# Designing a minibinder for an exposed sheet surface on a bacterial lyase

An exposed patch of beta sheet poses a mixed chemical problem. Its greasy side chains need to be covered, its charged ones need water or a partner, and its backbone can only form good hydrogen bonds at the proper distance and angle. The site studied here, on a bacterial enzyme of the catechol 2,3-dioxygenase-like lactoylglutathione lyase family, combined all these demands.

Target sequence: MDMKLEVVILPVGDVDRAKGFYVERLGWRLDADFPIDDGYRIVQVTPPGSECSIIFGEGLTQQEAGTLHGLQLTVTDILKAQEELASRGVEVSGPFRDETGAFHHAGDTRRVPGVHPERASYGTFAAFKDLDGNEWFLQEVTERAPGR

Starting binder, 63 residues: MLTFDELTERIRELQKKYGYEDEEKWKAESRKLADENGWDINLVPSPPNKKGETRIIPQLRER

Predicted starting complex, target first:
Amino acid sequence: MDMKLEVVILPVGDVDRAKGFYVERLGWRLDADFPIDDGYRIVQVTPPGSECSIIFGEGLTQQEAGTLHGLQLTVTDILKAQEELASRGVEVSGPFRDETGAFHHAGDTRRVPGVHPERASYGTFAAFKDLDGNEWFLQEVTERAPGR
Amino acid sequence: MLTFDELTERIRELQKKYGYEDEEKWKAESRKLADENGWDINLVPSPPNKKGETRIIPQLRER
Repeated sequence: MDMKLEVVILPVGDVDRAKGFYVERLGWRLDADFPIDDGYRIVQVTPPGSECSIIFGEGLTQQEAGTLHGLQLTVTDILKAQEELASRGVEVSGPFRDETGAFHHAGDTRRVPGVHPERASYGTFAAFKDLDGNEWFLQEVTERAPGR
Repeated sequence: MLTFDELTERIRELQKKYGYEDEEKWKAESRKLADENGWDINLVPSPPNKKGETRIIPQLRER
């Protein structure tokens, strides 16, 4: 039985400001922005190429704004992705790599500045935050591991 | 051709007009409106809010 991550609730403060960041600045696809009732609004935005979306709004979650960490996107060229994000006014930390070269250890191990020396798939990371402080990682994936 | 925001506003107006009494009618009118303006529409239940409430919301994709 397949289980696919469909949506992730993202805690934000000002919903219009968050919408502007993800839709206007990042250029992510707007799927829904619906003011269901007083104090209940849902905005759904989908990263390019993803089937999983983020949702944020009013009346949706009790989590404090900006407290979500560990969201990770894949890109095929992390230096170009950083350049594009920077050109859109997004401050990007990195590139960095895991000292051991281990898969998915960017948050759990010592970060070393710079790209993976061989540009190995999965080996290079970057990070950015939205305007509320929610944190996103980018991971460079040029070749998928078997079964992924 | 309506923009995303204009279409959303019109759908909200349809929802208010038909309210609790005729959910299928505002859904049908919303599908017709989206189609006429070159949008794909899904009318799906929202995730539950803090009170466990859900409502049908439009998800829109420009063709």

All structures and binding effects described here were predicted by computation, and none was measured.

At the start, the binder's helix 1 and strand 2 both lay against target Phe34, while a binder loop reached target Tyr40 and the target loop from Gly59 to Gln62. Each variant was built on the best design so far and compared with it. Substitutions always refer to the binder.

## Helix 1 and the strand pairing

Variant 1, F4L/R12A, changed helix 1, where Phe4 had rested on target Leu30, Asp31 and Ala32, and Arg12 on target Phe34. The modelled interface deteriorated, and no reliable binding arrangement emerged. Both replacements were smaller, so lost packing was a plausible cause.

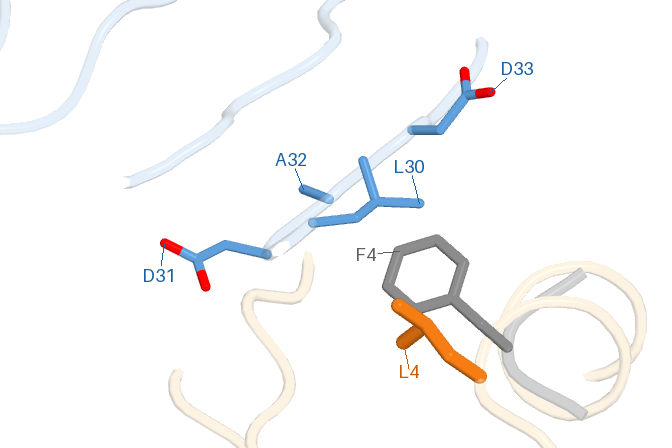
F4L beside target Leu30, Asp31, Ala32 and Asp33, with the old side chain gray, the new one orange and the target's residues blue. Each close-up shows one of several predicted models, with close polar atoms joined by dashes; the description keeps to bonds found in a majority of the models.

Variant 2 made L60V in strand 2, where Leu60 had formed a backbone-to-backbone hydrogen bond with target Asp31. The modelled interface was essentially unchanged. Val60 kept the bond, as expected of an interaction between main chains, but was not adopted.

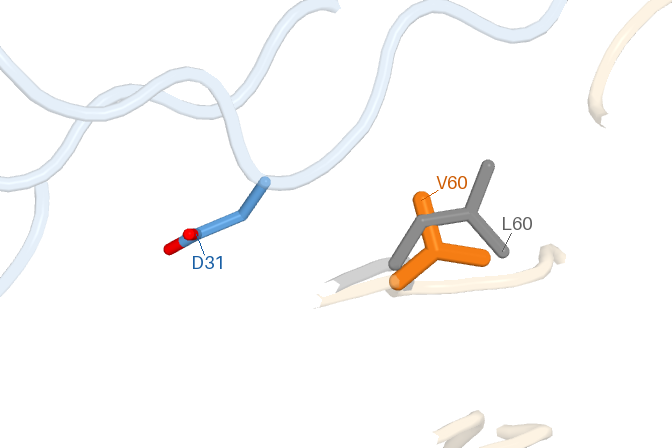
L60V next to target Asp31.

Variant 3, L60M, put a longer, flexible side chain at the same pairing position. This made no appreciable difference to the modelled interface, and leucine stayed. Met60 also bonded to target Asp31, suggesting that the backbone mattered more here than the choice among these hydrophobic residues.

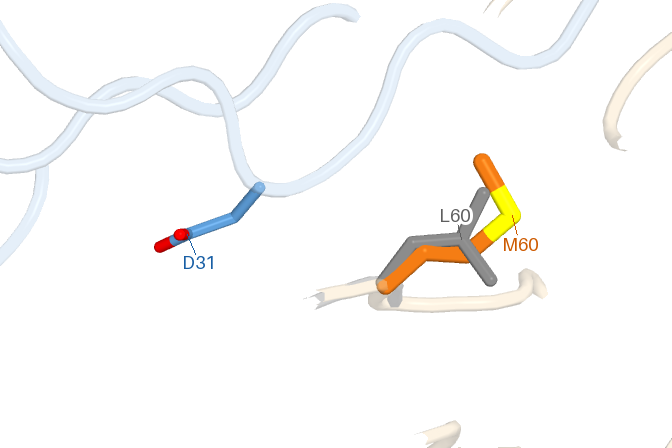
L60M next to target Asp31.

Variant 4, F4E/L60Q, replaced both the ring lying on target Leu30 to Ala32 and the leucine paired with target Asp31. The modelled interface deteriorated sharply, leaving no dependable placement for the binder. Glutamate would have exchanged aromatic packing for a negative charge near an aspartate, a likely penalty, although Gln60 may have contributed.

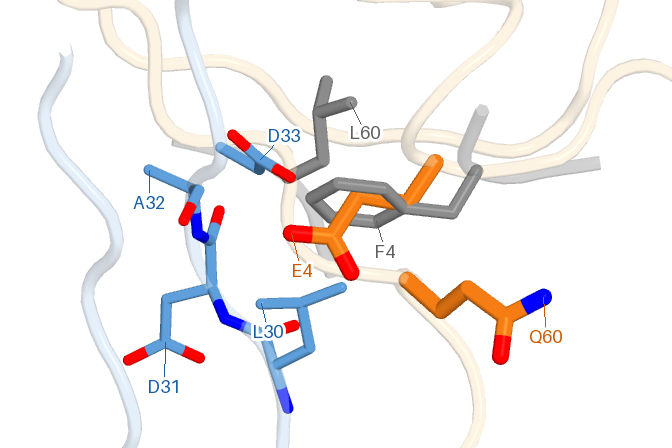
F4E/L60Q laid onto the earlier design's pose, beside target Leu30, Asp31, Ala32 and Asp33.

## Around target Phe34 and Tyr40

Variant 5 was R12Q/Q15N/T54S. Arg12 and Gln15 had both leaned on target Phe34, whereas Thr54, in the loop, had no lasting target contact. The modelled interface improved, and all three substitutions were carried forward. Gln12 still touched Phe34, and it also packed against target Pro35 and hydrogen-bonded to its backbone. Asn15 and Ser54 made no persistent contact. An amide reaching a backbone carbonyl offered an attractive explanation, but Gln12 was never tested separately.

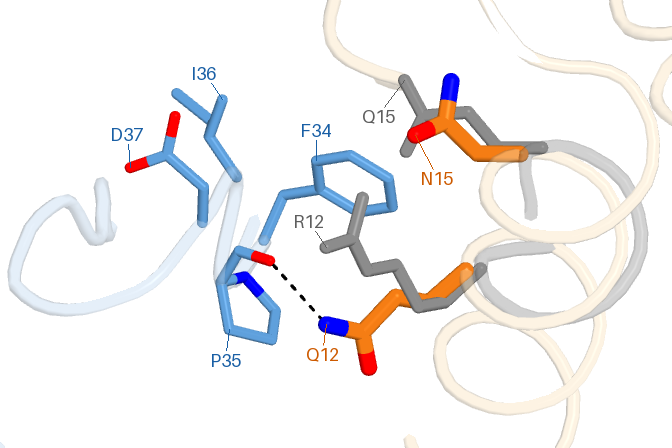
R12Q and Q15N near target Phe34, Pro35, Ile36 and Asp37.

Variant 6, S46N/I57V, altered a loop serine that had hydrogen-bonded to target Tyr40 and a strand isoleucine that had sat on target Phe34 and Ile36. A large deterioration of the modelled interface followed, with no trustworthy pose. Valine is one carbon short of isoleucine and may have left a gap, while asparagine may have disturbed the loop.

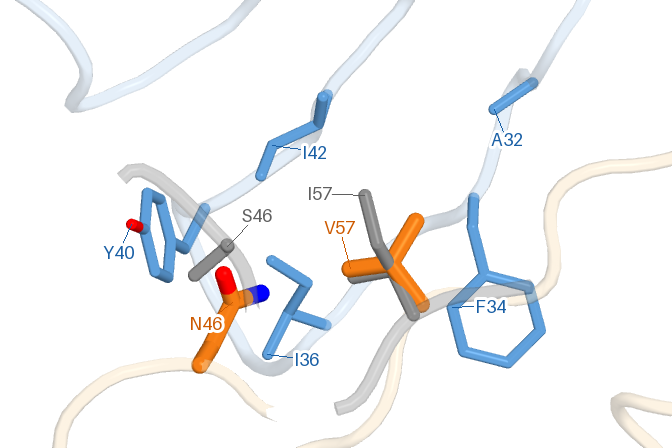
I57V and S46N with target Ala32, Phe34, Ile36, Tyr40 and Ile42.

Variant 7 combined T8K/P47A. Thr8 had only grazed target Asp33 and Phe34, while Pro47 had packed on target Ile55 and hydrogen-bonded through its backbone to target Tyr40. The modelled interface deteriorated severely, and the binder's position became uncertain. Removing proline may have loosened the loop, or lysine may have crowded the helix face.

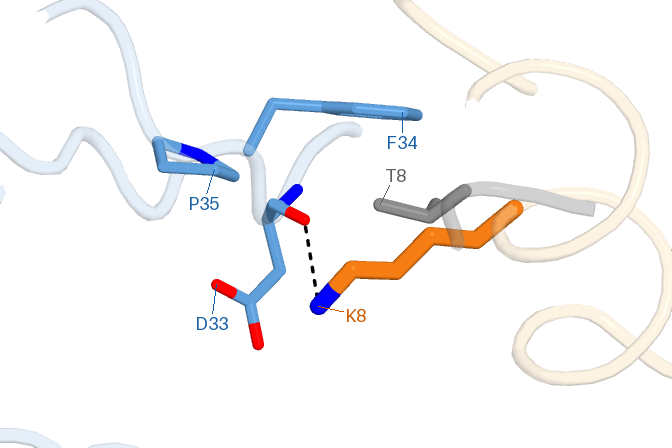
T8K near target Asp33, Phe34 and Pro35.

Variant 8 made W26F alone, in helix 2, where Trp26 had just brushed target Phe34. This improved the modelled interface, and Phe26 was kept. The new ring touched Phe34 just as lightly, but binder Asn15 now packed against that target residue. The benefit was probably indirect, with the smaller ring letting the helices settle differently.

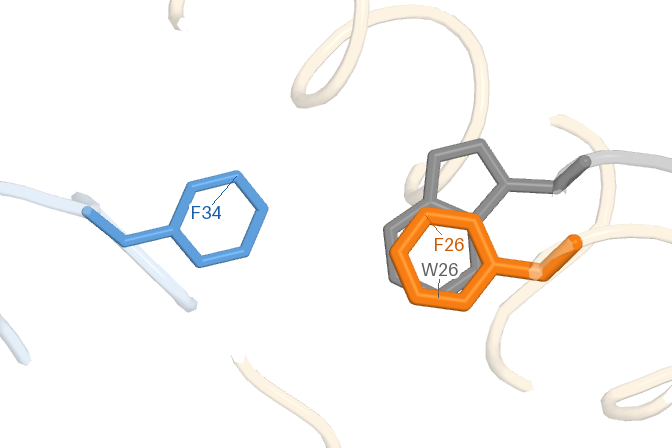
W26F near target Phe34.

## Strand 2 and the helices beside it

Variant 9 was D5A/R61Q. Asp5 had made marginal contact with target Lys19, and Arg61 had lain against target Arg29 despite their shared positive charge. The modelled interface deteriorated greatly, and no convincing complex was predicted. Any relief of repulsion was evidently insufficient. Arginines can stack their flat ends, so useful packing may have been lost, along with a weak attraction to Lys19.

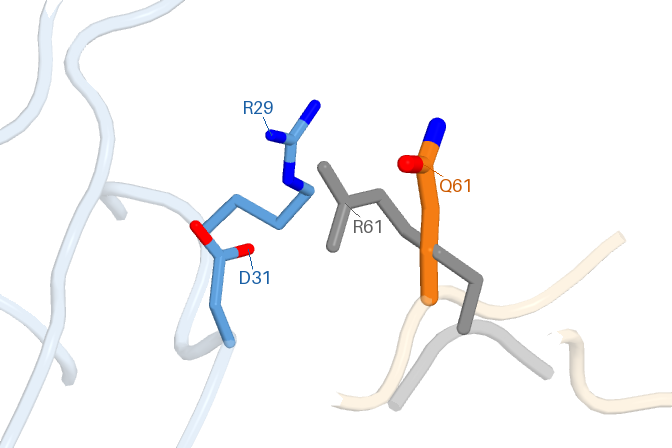
R61Q beside target Arg29 and Asp31.

Variant 10, F4L/I56V/I57V, trimmed three hydrophobic residues. Phe4 had covered target Leu30 to Ala32, Ile56 had skimmed target Phe34, and Ile57 by now reached target Phe34, Ile36 and Ile42. The result was a steep deterioration of the modelled interface, without a reliable pose. Individually conservative changes may together have removed too much nonpolar surface.

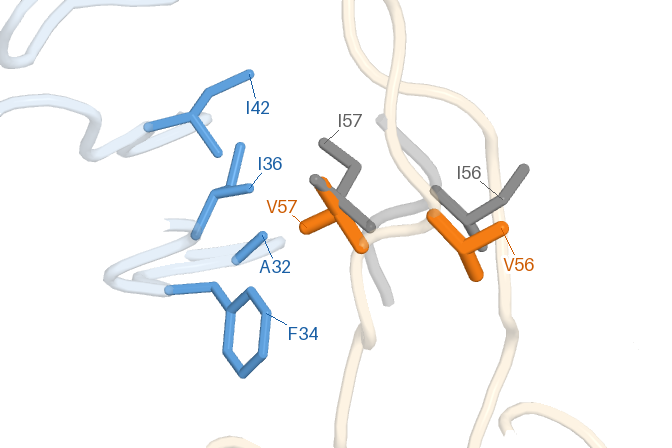
I57V and I56V with target Ala32, Phe34, Ile36 and Ile42.

In variant 11, I11V/S54E, the outgoing Ile11 had pressed on target Phe34 and Ser54 had lightly touched target Tyr40. The modelled interface deteriorated heavily, and the binder could not be placed with confidence. Thinner cover for Phe34 or a new negative charge near an acidic stretch of the target could have been responsible.

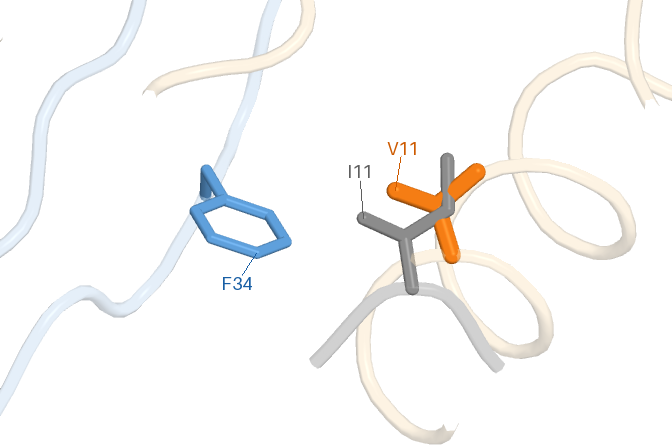
I11V beside target Phe34.

Variant 12 introduced F26L/R55F/R61Q. Phe26 had grazed target Phe34, Arg55 had packed on target Ile36, and Arg61 on target Arg29. The modelled interface deteriorated. Phe55 touched both Ile36 and target Tyr40, and Gln61 stayed against Arg29, but Leu26 had no stable target contact. Binder Asn15 also left Phe34, binder Tyr20 lost a hydrogen bond to target Asp37, and binder Lys50 left target Gln62. These scattered losses apparently outweighed the local gain.

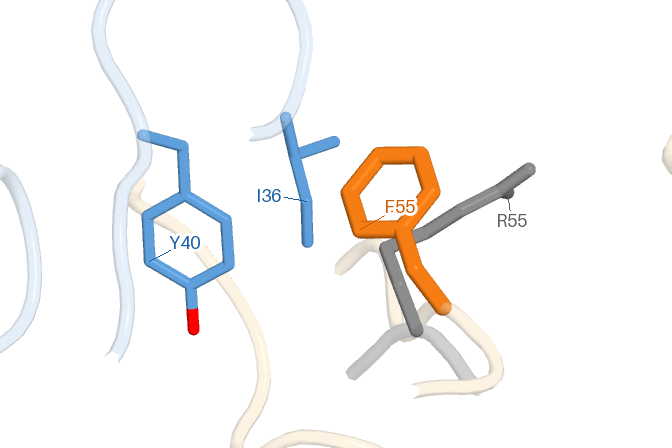
R55F beside target Ile36 and Tyr40.

Variant 13, F26V, changed only the helix 2 ring at the fringe of target Phe34. The modelled interface deteriorated dramatically, and no credible pose remained. So faint a contact could hardly explain this. More likely the position supported the binder's own fold, with phenylalanine fitting better than bulky tryptophan or small, helix-disfavoring valine.

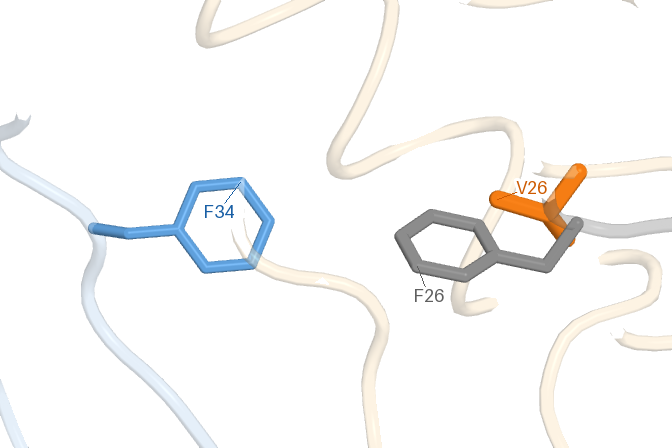
F26V near target Phe34.

Variant 14 was N15Q/I57D. Asn15 had packed on target Phe34 and hydrogen-bonded to the backbone of target Ile36, while Ile57 had nestled among target Phe34, Ile36 and Ile42. The modelled interface deteriorated by a wide margin, with no well-defined complex. Glutamine had been tolerated at position 15 originally, so the likelier cause was the cost of burying aspartate among hydrophobic residues.

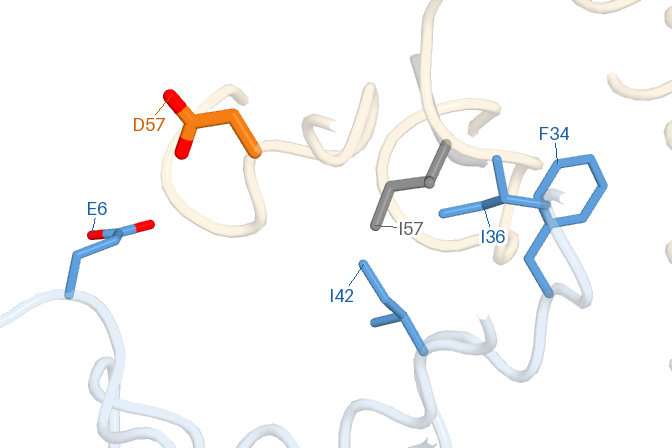
I57D laid onto the earlier design's pose, with target Glu6, Phe34, Ile36 and Ile42.

## The binder's loop and the adjoining strand

Variant 15, R55Y/Q59V, replaced an arginine resting on target Ile36 and a glutamine hydrogen-bonded to target Gln44. The modelled interface improved, making this the best design so far. Tyr55 packed on Ile36 and target Tyr40 and hydrogen-bonded to target Asp38, while Val59 lay against target Asp31. Binder Ser46 gained packing on Tyr40, though binder Tyr20, Lys50 and Ile57 lost their respective contacts with target Asp37, Gln62 and Ile36. Tyrosine's ring and hydroxyl, valine's preference for strands, or both may have helped.

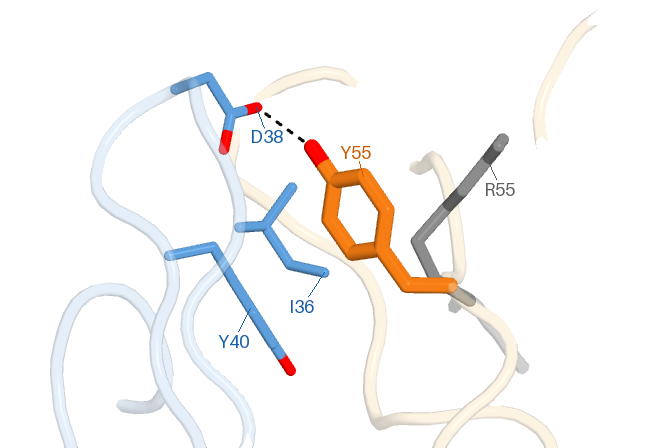
R55Y with target Ile36, Asp38 and Tyr40.

Variant 16, I11M/I57V, changed two isoleucines that had packed on target Phe34, with Ile57 also meeting target Ile42. Here the modelled interface deteriorated. Met11 scarcely reached Phe34, and Val57 kept only Ile42, suggesting that the target's ring had become less well enclosed.

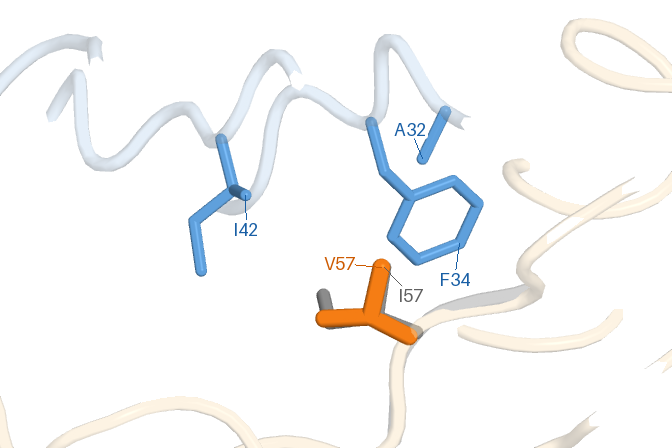
I57V with target Ala32, Phe34 and Ile42.

Variant 17 paired I11V/R61A, shortening the isoleucine on target Phe34 and the arginine near target Arg29. The modelled interface underwent a large deterioration. Val11 still packed on Phe34, but Ala61 hardly touched Arg29. Binder Phe4 left target Leu30 and binder Asn15 left Phe34. New contacts joined binder Thr8 to Phe34 and binder Pro47 to target Ile42, and binder Asp5 formed a salt bridge with target Lys19. The binder seemed to have shifted, although these exchanges did not explain the size of the loss.

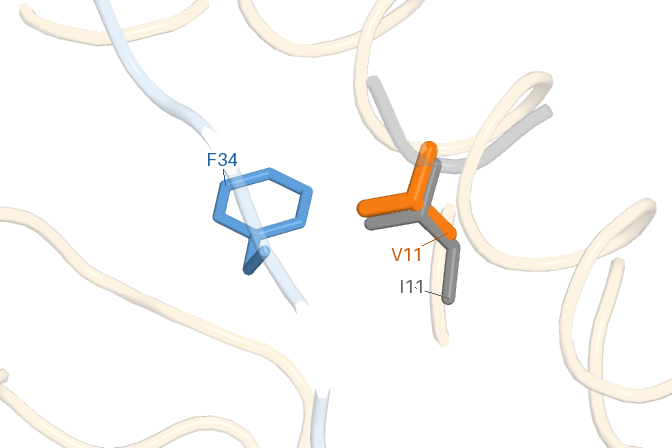
I11V beside target Phe34.

Variant 18, I57V/R61K, made conservative replacements of the isoleucine on target Phe34 and Ile42 and the arginine near target Arg29. The modelled interface deteriorated strongly. Val57 made only glancing contact with target Ala32, Phe34 and Ile42, while Lys61 lay against Arg29 with the like charges still close. Looser packing at position 57 was a plausible cause, though lysine could not be excluded.

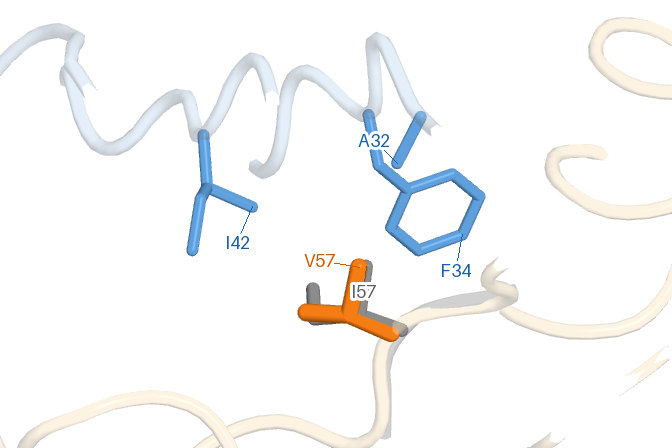
I57V near target Ala32, Phe34 and Ile42.

Variant 19 was K50Y/Y55R. Lys50 no longer had a consistent target contact, whereas Tyr55 had packed on target Ile36 and Tyr40 and bonded to target Asp38. The modelled interface improved, and both substitutions were kept. Tyr50 lay across target Gly59, Thr61 and Gln62 and formed a backbone-to-backbone hydrogen bond with target Leu60, while Arg55 touched only Ile36. Binder Asn15 and Tyr20 regained hydrogen bonds to the Ile36 backbone and target Asp37, respectively, and binder Pro47 reached target Val7. Binder Ser46 and Pro47 lost their hold on Tyr40. The loop appeared to have found a new anchor, although neither substitution was isolated.

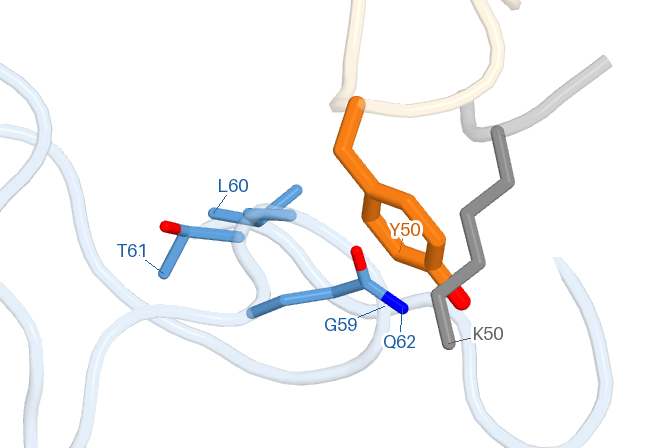
K50Y with target Gly59, Leu60, Thr61 and Gln62, the old binder laid onto the new pose.

## What this target wants from a binder

Variant 19 was the best design overall, with a confidently predicted interface that was greatly improved over the start. It carried R12Q/Q15N/W26F/K50Y/T54S/Q59V, position 55 having returned to arginine.

Final binder: MLTFDELTERIQELNKKYGYEDEEKFKAESRKLADENGWDINLVPSPPNYKGESRIIPVLRER

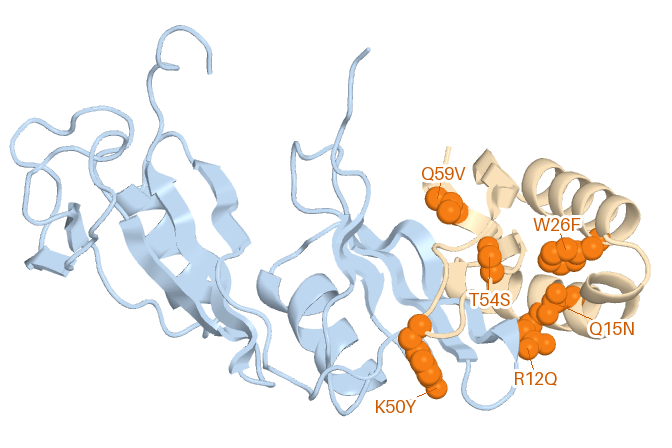
The whole final complex, with the target pale blue, the binder pale orange and the side chains that differ from the start as orange spheres.

The predictions favored close enclosure of target Phe34, supplied by binder Ile11, Gln12, Asn15, Ile57 and Pro58. This meant full-sized branched hydrophobes at positions 11 and 57, and amides at 12 and 15 that could bond to the neighboring target backbone. They also favored an aromatic ring at binder position 4 over target Leu30 to Ala32, and phenylalanine at 26, probably as internal support.

Binder position 60 paired its backbone with target Asp31 and accepted leucine, valine or methionine, with Val59 packing alongside. In the binder's loop, the best prediction retained Pro47 and laid Tyr50 across the target's Gly59 to Gln62 loop.

The predictions disfavored valine at binder position 26, shortening or charging positions 4 and 57, and replacing Ile11 or Arg61, despite the latter's positive neighbor. Only the effect at position 26 was isolated, so the other warnings rested on repeated losses in combined substitutions.